The target is a ClpA/ClpB AAA lid domain-containing protein from Pentapetalae, and the sequence used here may cover only one domain of it.

Target sequence: MKSSSSHKAIDLVDEACANVRVQLNSQPEEIDNLERKRMQLEVDLHALDKENDKASKARLVEARKELDDLRDKLQPLMMKYIMEKERIDEIGRLKQKREEEVESAIQAA

Starting nanobody (VHH): QVQLVESGGGLVQPGRSLRLSCAASGYSISTDNMAWYRQAPGKQRELVASITSRGLALYADSVKGRFTISRDNGKNTVYLQMNSLKPEDTAVYYCNVFVSEYWGQGTQVTVSS

Backbone model:
Amino acid sequence: MKSSSSHKAIDLVDEACANVRVQLNSQPEEIDNLERKRMQLEVDLHALDKENDKASKARLVEARKELDDLRDKLQPLMMKYIMEKERIDEIGRLKQKREEEVESAIQAA
Amino acid sequence: QVQLVESGGGLVQPGRSLRLSCAASGYSISTDNMAWYRQAPGKQRELVASITSRGLALYADSVKGRFTISRDNGKNTVYLQMNSLKPEDTAVYYCNVFVSEYWGQGTQVTVSS
């Protein structure tokens, strides 16, 4: 039996953190590691943004810069991965379409 | 509620230009990477261009040199300038918060005759 935890608890997303990530099942390890770091930084930024002391404000500035640097690094990796996945998926679609056309031709004949 | 609304599509002759806009509401896109995708009839959706929050742009090979992605964070808007349009560019174009579930409804671009 699965946990009795509420689906609403899973769906609780602060509107300020509405960047919901699409989970990619076969992402390269480098992308997964960087995405994990990005997610942690976003949580840290959210927590720091709620603090009012001087040290938290200084760390907030540093964390925002680190997050921006990480997003810049992730962009070309994610674009390359997505485009490669698009090519692979298209090959599979064309292969399936050809198989369906062959089956239909056999049925009609 | 987050909304992305694309506009600027239409019917144009080959070799002409169009400028697409994507206005976001209910959500500030200023710190996000943004992307344009397209989907032609009978084909899967494909990534066309992406832009980082700092303005670094990357393109699919099929559009490189012809399309330019840009952003105006003050207007909460992303643009796609499409020059030297070809019939192969005919598709519904979608704006997306890059690597997210936030999509616009799309705008039709038709390049014909």

Residues are numbered sequentially along each chain, without an antibody numbering scheme. All structures and binding outcomes here come from computation, not experiment.

The starting design lies along a helical stretch of the target, from D68 to R93. At one end, the binder's CDR2 meets an acidic patch: R54 forms salt bridges with target D69 and D72, and T52 hydrogen bonds to D72. Nearby, the backbone of T31 in CDR1 bonds to target R71. In the middle, target Q75 takes hydrogen bonds from the binder's N33 and S50 and is surrounded by its T52, L58 and F98.

Further along, target M78, M79, I82 and M83 form a hydrophobic surface, covered by the binder's L47, L58, A60, F98 and V99. At the far end, the nanobody's framework makes hydrogen bonds to target E86 and R93. This design is the first running best.

## Variant 1: Y102R

Y102R, in CDR3, is expected to hurt binding badly. The binder's tyrosine has no lasting contact with the target, yet with arginine there the complex cannot be placed reliably. The contacts do not explain this, though the aromatic ring may support the binder's own structure.

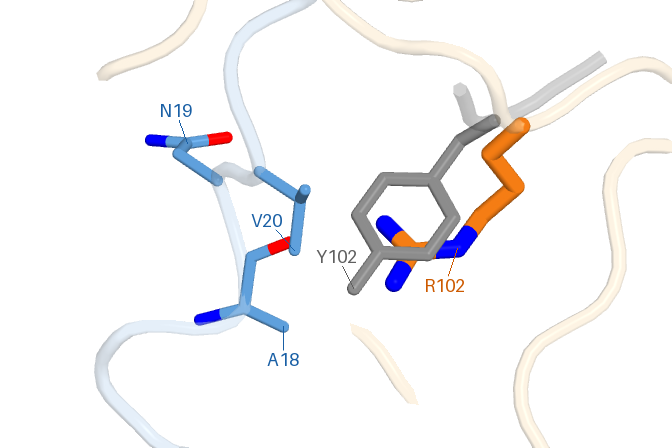
Y102R is shown near target A18, N19 and V20, with the old side chain gray, the new one orange and the target's residues blue. Each close-up shows one of several predicted models, with close polar atoms joined by dashes; the text counts only contacts that most of the models share.

## Variant 2: Y27W, S50G and S100P

Together, Y27W, S50G and S100P come out far behind in the prediction, which finds no convincing binding arrangement. Of these binder residues, only S50 engages the target in the running best, through a hydrogen bond to Q75. Glycine removes its hydroxyl, but tryptophan also adds bulk to CDR1 and proline constrains CDR3, so the cause cannot be singled out.

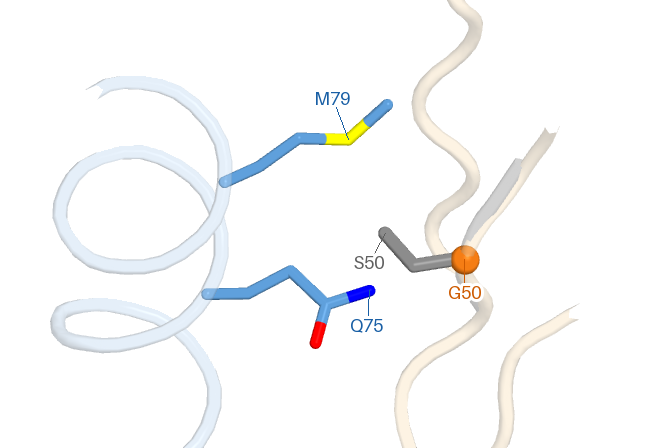
S50G is shown beside target Q75 and M79.

## Variant 3: L56K

L56K, in CDR2, is predicted to be beneficial and becomes the running best. The leucine only grazes target D72 and Q75, whereas the lysine's backbone hydrogen bonds to Q75. Elsewhere, the binder's N33 loses its bond to Q75, and its R54 loses the bond to the backbone of target D68.

Lysine plausibly suits this acidic neighbourhood better than leucine, although it forms no salt bridge. The gain may also reflect a small adjustment of the loop.

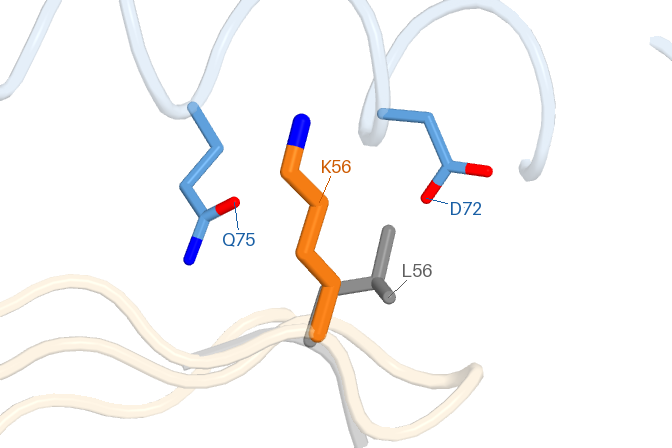
L56K is shown beside target D72 and Q75.

## Variant 4: T31S, K56L and S100G

The variant with T31S, K56L and S100G is expected to be a weaker binder than the running best. Binder position 31 loses its backbone bond to target R71, and the restored L56 rests against target D72 instead of bonding to Q75. Position 100 stays out of contact.

The binder's N33 regains its hold on Q75, but S50 loses a backbone bond to that residue and V99 leaves target M78. The result agrees with a preference for lysine at 56, though the other changes may contribute.

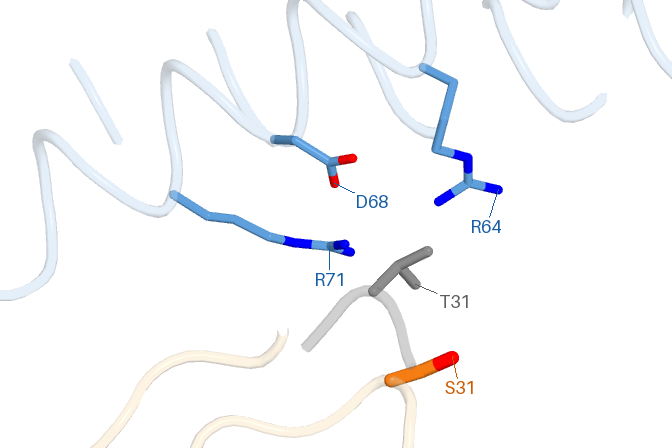
T31S is shown with target R64, D68 and R71.

## Variant 5: T52Y

T52Y is predicted to be strongly deleterious. The binder's threonine sits against target Q75 at the centre of the CDR2 interface, and with tyrosine no dependable model of the complex emerges. A large ring probably cannot fit so close to the helix, and its hydroxyl lies much further out than threonine's.

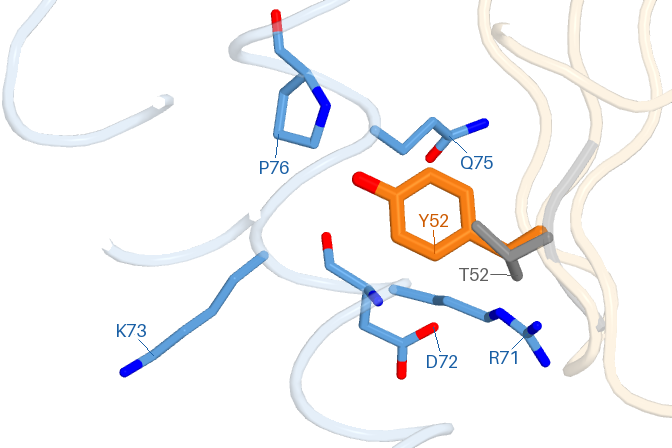
T52Y is shown among target R71, D72, K73, Q75 and P76.

## Variant 6: L58V

With L58V, the design falls far behind in the prediction. The binder's leucine spans target Q75, P76 and M79, while the shorter valine keeps Q75 and M79 but misses P76. New contacts, binder Q44 against target E90 and a salt bridge from binder R54 to target D68, do not compensate. The cost could come from the lost reach or from valine's branching next to the backbone.

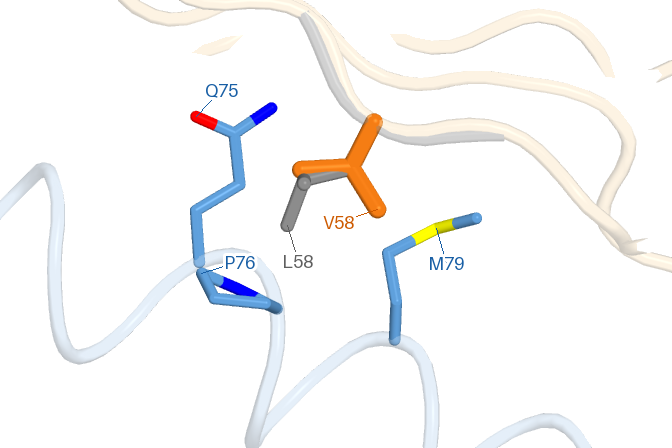
L58V is shown with target Q75, P76 and M79.

## Variant 7: T52V

T52V is expected to hurt a great deal. The threonine's contact with target Q75 gives way to a complex with no well-defined arrangement. Valine has nearly the same shape, with a methyl in place of the hydroxyl, so size alone cannot account for the preference here. Taken with T52Y, this suggests that the position needs to be both small and polar, in keeping with the starting design's bond from T52 to target D72.

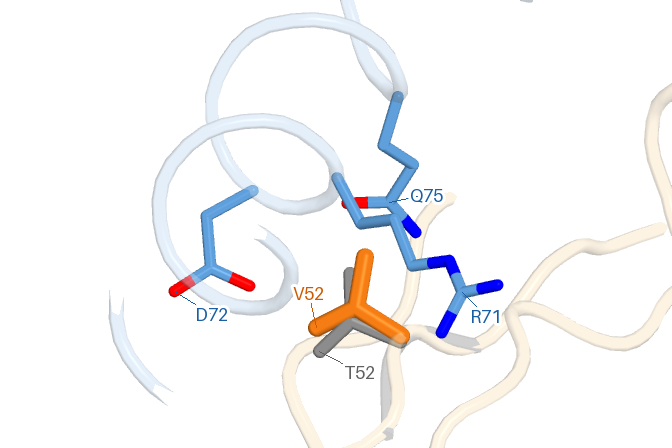
T52V is shown beside target R71, D72 and Q75.

## Variant 8: S53T

S53T comes out ahead in the prediction and joins L56K in the running best. The binder's threonine preserves the serine's hydrogen bond to target D68 and also leans on target R71. Its extra methyl probably supplies useful packing against the arginine side chain. The gain comes even though the binder's D32 now lies near target E42, which carries the same charge.

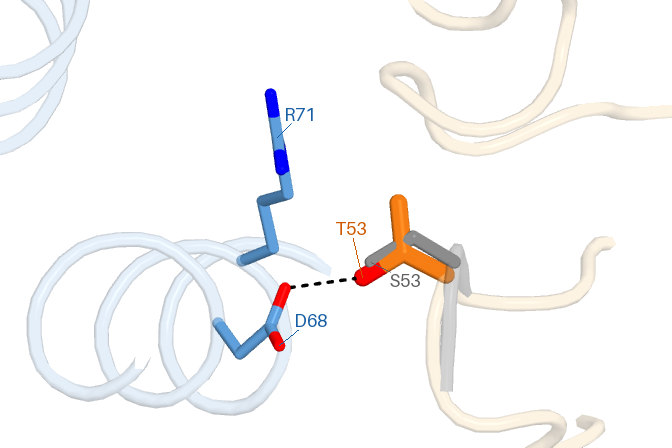
S53T is shown with target D68 and R71.

## Variant 9: V99G, S100T and E101D

V99G, S100T and E101D, all in CDR3, are predicted to be neutral as a set, so the running best stands. Glycine at 99 only brushes target M78, where valine was packed, and position 100 remains free. Aspartate at 101 loses the glutamate's hydrogen bond to target N19, while binder Q44 gains contact with target E86. The lost CDR3 contacts appear dispensable, unless the changes offset one another.

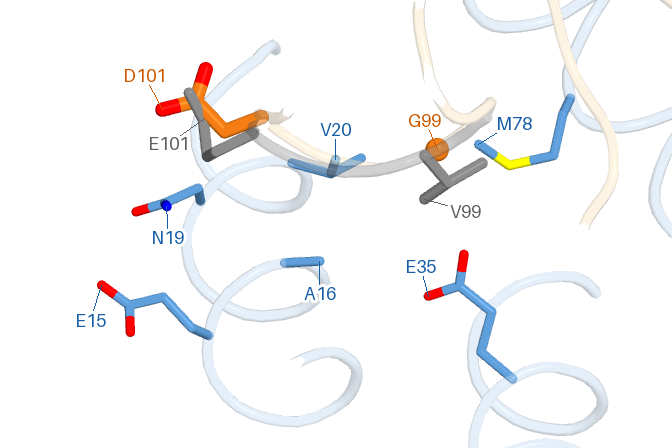
V99G and E101D are shown with target E15, A16, N19, V20, E35 and M78.

## Variant 10: Y27R, T31L and S50G

Combining Y27R, T31L and S50G is expected to give a much weaker binder. The nanobody adopts a different placement, in which its L31 touches target L12 and the backbone bond to target R71 is gone. Its G50 gives up the serine's hydrogen bonding to target Q75 and merely skims M79 and M83. Position 27 stays out of contact.

Both variants containing S50G fare poorly, which suggests that the serine matters, but neither tests it alone.

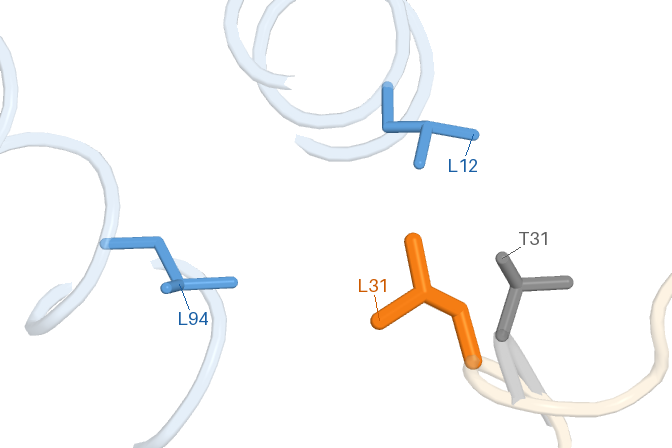
T31L is shown with target L12 and L94.

## Variant 11: F98T

F98T is predicted to be highly deleterious. The binder's phenylalanine covers target M78, M79 and I82, whereas threonine keeps no stable contact. The nanobody shifts, and its Q44 loses the bond to the backbone of target E86. A small polar residue probably cannot replace the broad ring that anchors CDR3 on this hydrophobic surface.

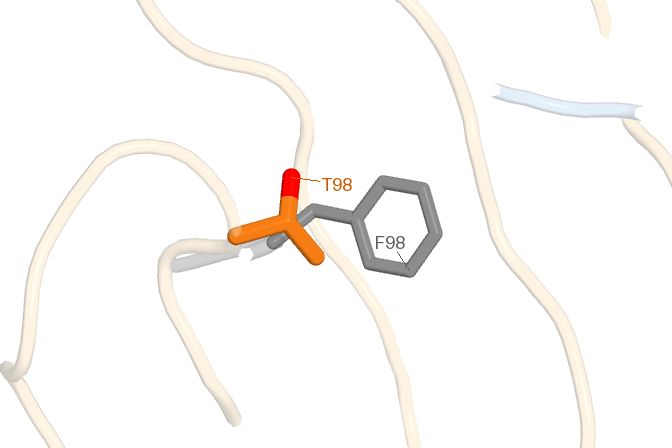
The binder's F98T change is shown in close-up, with no target residues drawn.

## Variant 12: L58A, V99G and S100T

L58A, V99G and S100T together come out about level in the prediction, and are not carried forward. The binder's A58 touches target Q75 and M79 but misses P76. Its G99 leaves target M78, and position 100 again has no partner.

Alanine loses the same contact as valine did, so losing P76 cannot by itself explain the L58V result. Valine's branching may be the problem, or the other sequence differences may compensate here.

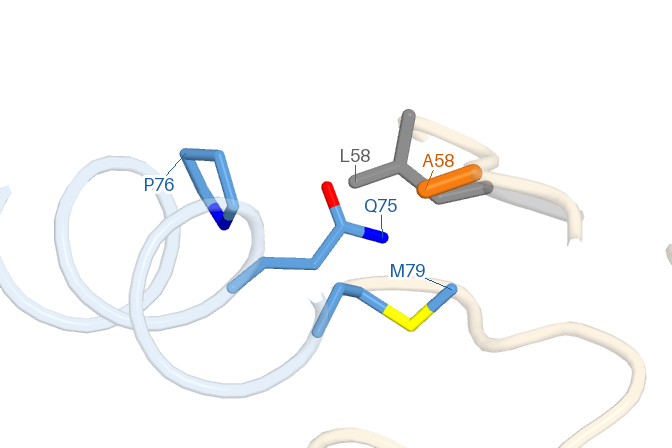
L58A is shown with target Q75, P76 and M79.

## Variant 13: Y27N, V99G and E101H

Y27N, V99G and E101H are expected to help, and all three enter the running best. None of the new side chains makes a firm contact: binder position 27 stays free, G99 hardly reaches target M78, and H101 drops the bond to target N19.

The apparent gains lie elsewhere. The binder's R54 recovers its bond to the backbone of target D68, its F98 settles against target Q75, and its D32 is no longer close to target E42. The changes may let the loops seat better, but no single one can be credited.

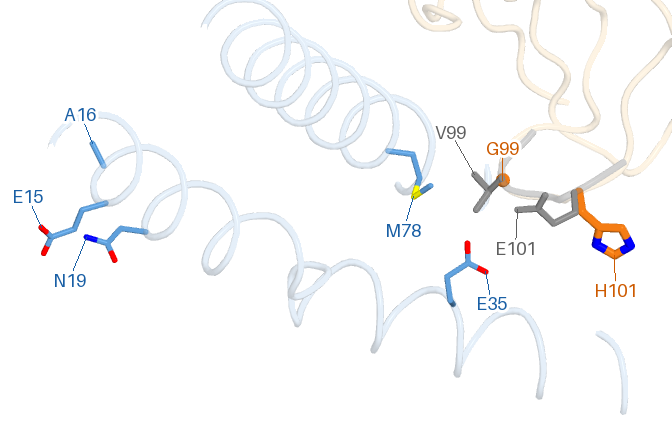
V99G and E101H are shown with target E15, A16, N19, E35 and M78.

## Variant 14: T53E

T53E is expected to make the design a far weaker binder. The glutamate forms salt bridges with target R64 and R71, but it replaces the threonine's hydrogen bond to target D68 with a close approach of like charges.

Although binder R54 gains a salt bridge to D68, N33 loses its bond to the backbone of target R71, T52 loses its bond to target D72, and L47 leaves target M83. Repulsion and extra length probably unsettle the interface by more than the new salt bridges repay.

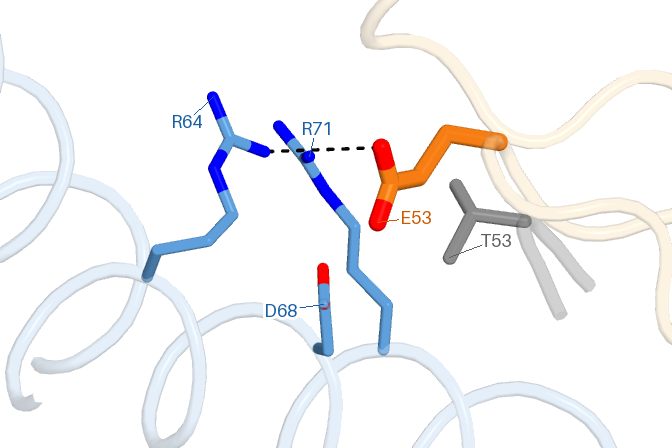
T53E is shown with target R64, D68 and R71.

## Variant 15: L58S

L58S lands far behind in the prediction. With serine replacing the leucine that covers target Q75, P76 and M79, the binder's placement becomes uncertain. Since alanine is tolerated in combination, polarity on this largely nonpolar surface is a likelier cause than small size.

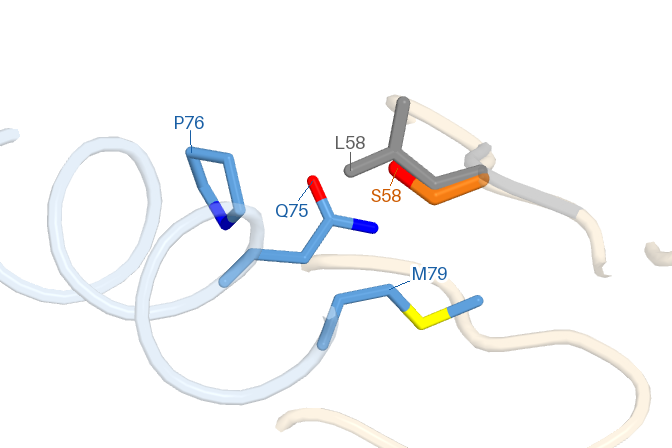
L58S is shown with target Q75, P76 and M79.

## Variant 16: N33F, I51R and Y59R

N33F, I51R and Y59R are predicted to be severely deleterious together, leaving no trustworthy model of the complex. Phenylalanine cannot make the hydrogen bond that binder N33 gives to the backbone of target R71. The binder's I51 and Y59 touch the target only lightly, but isoleucine here usually points into the nanobody core, where arginine would be disruptive. Any of the changes could be responsible.

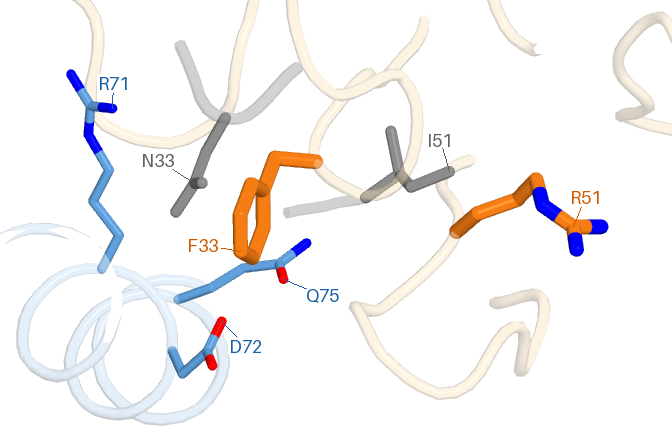
N33F and I51R are shown with target R71, D72 and Q75.

## The resulting design

The overall best is variant 13, which carries Y27N, S53T, L56K, V99G and E101H. It is expected to be a much stronger binder than the starting design, and its interface is modelled with moderate confidence.

Final sequence: QVQLVESGGGLVQPGRSLRLSCAASGNSISTDNMAWYRQAPGKQRELVASITTRGKALYADSVKGRFTISRDNGKNTVYLQMNSLKPEDTAVYYCNVFGSHYWGQGTQVTVSS

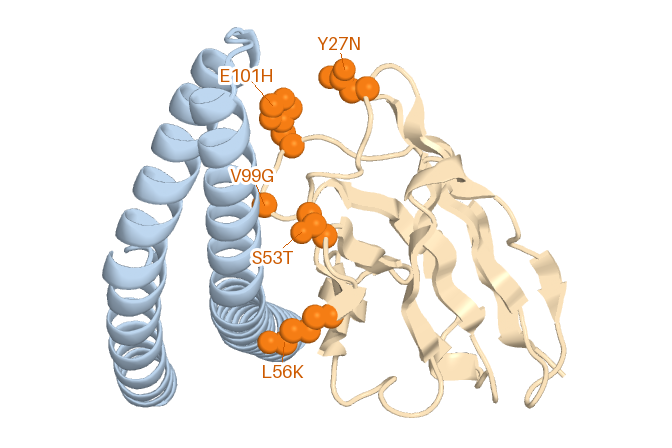
The whole final complex is shown with the target pale blue, the binder pale orange and the side chains that differ from the start as orange spheres.

## What this target wants from a binder

Around target D68, D69, R71 and D72, the predictions favor small hydroxyl side chains and positive charge on the binder: threonine at 52 and 53, R54 for the salt bridges, and lysine over leucine at 56. They disfavor tyrosine or valine at 52, and glutamate at 53 despite its salt bridges. The binder's T31, N33 and S50 hydrogen bond to target R71 and Q75 and look worth keeping, though they are changed only in combinations.

From target P76 to M83, the predictions favor nonpolar cover, especially the binder's large aromatic F98 and its L58. Threonine at 98 and valine or serine at 58 are best avoided, while alanine at 58 is tolerated in one combination. Framework residues L47 and Q44 extend the interface to target E86, but are not varied.

Binder positions 99 to 101 appear more permissive. Y102 is best retained, since replacing it with arginine carries a large predicted cost even though it has no lasting contact with the target.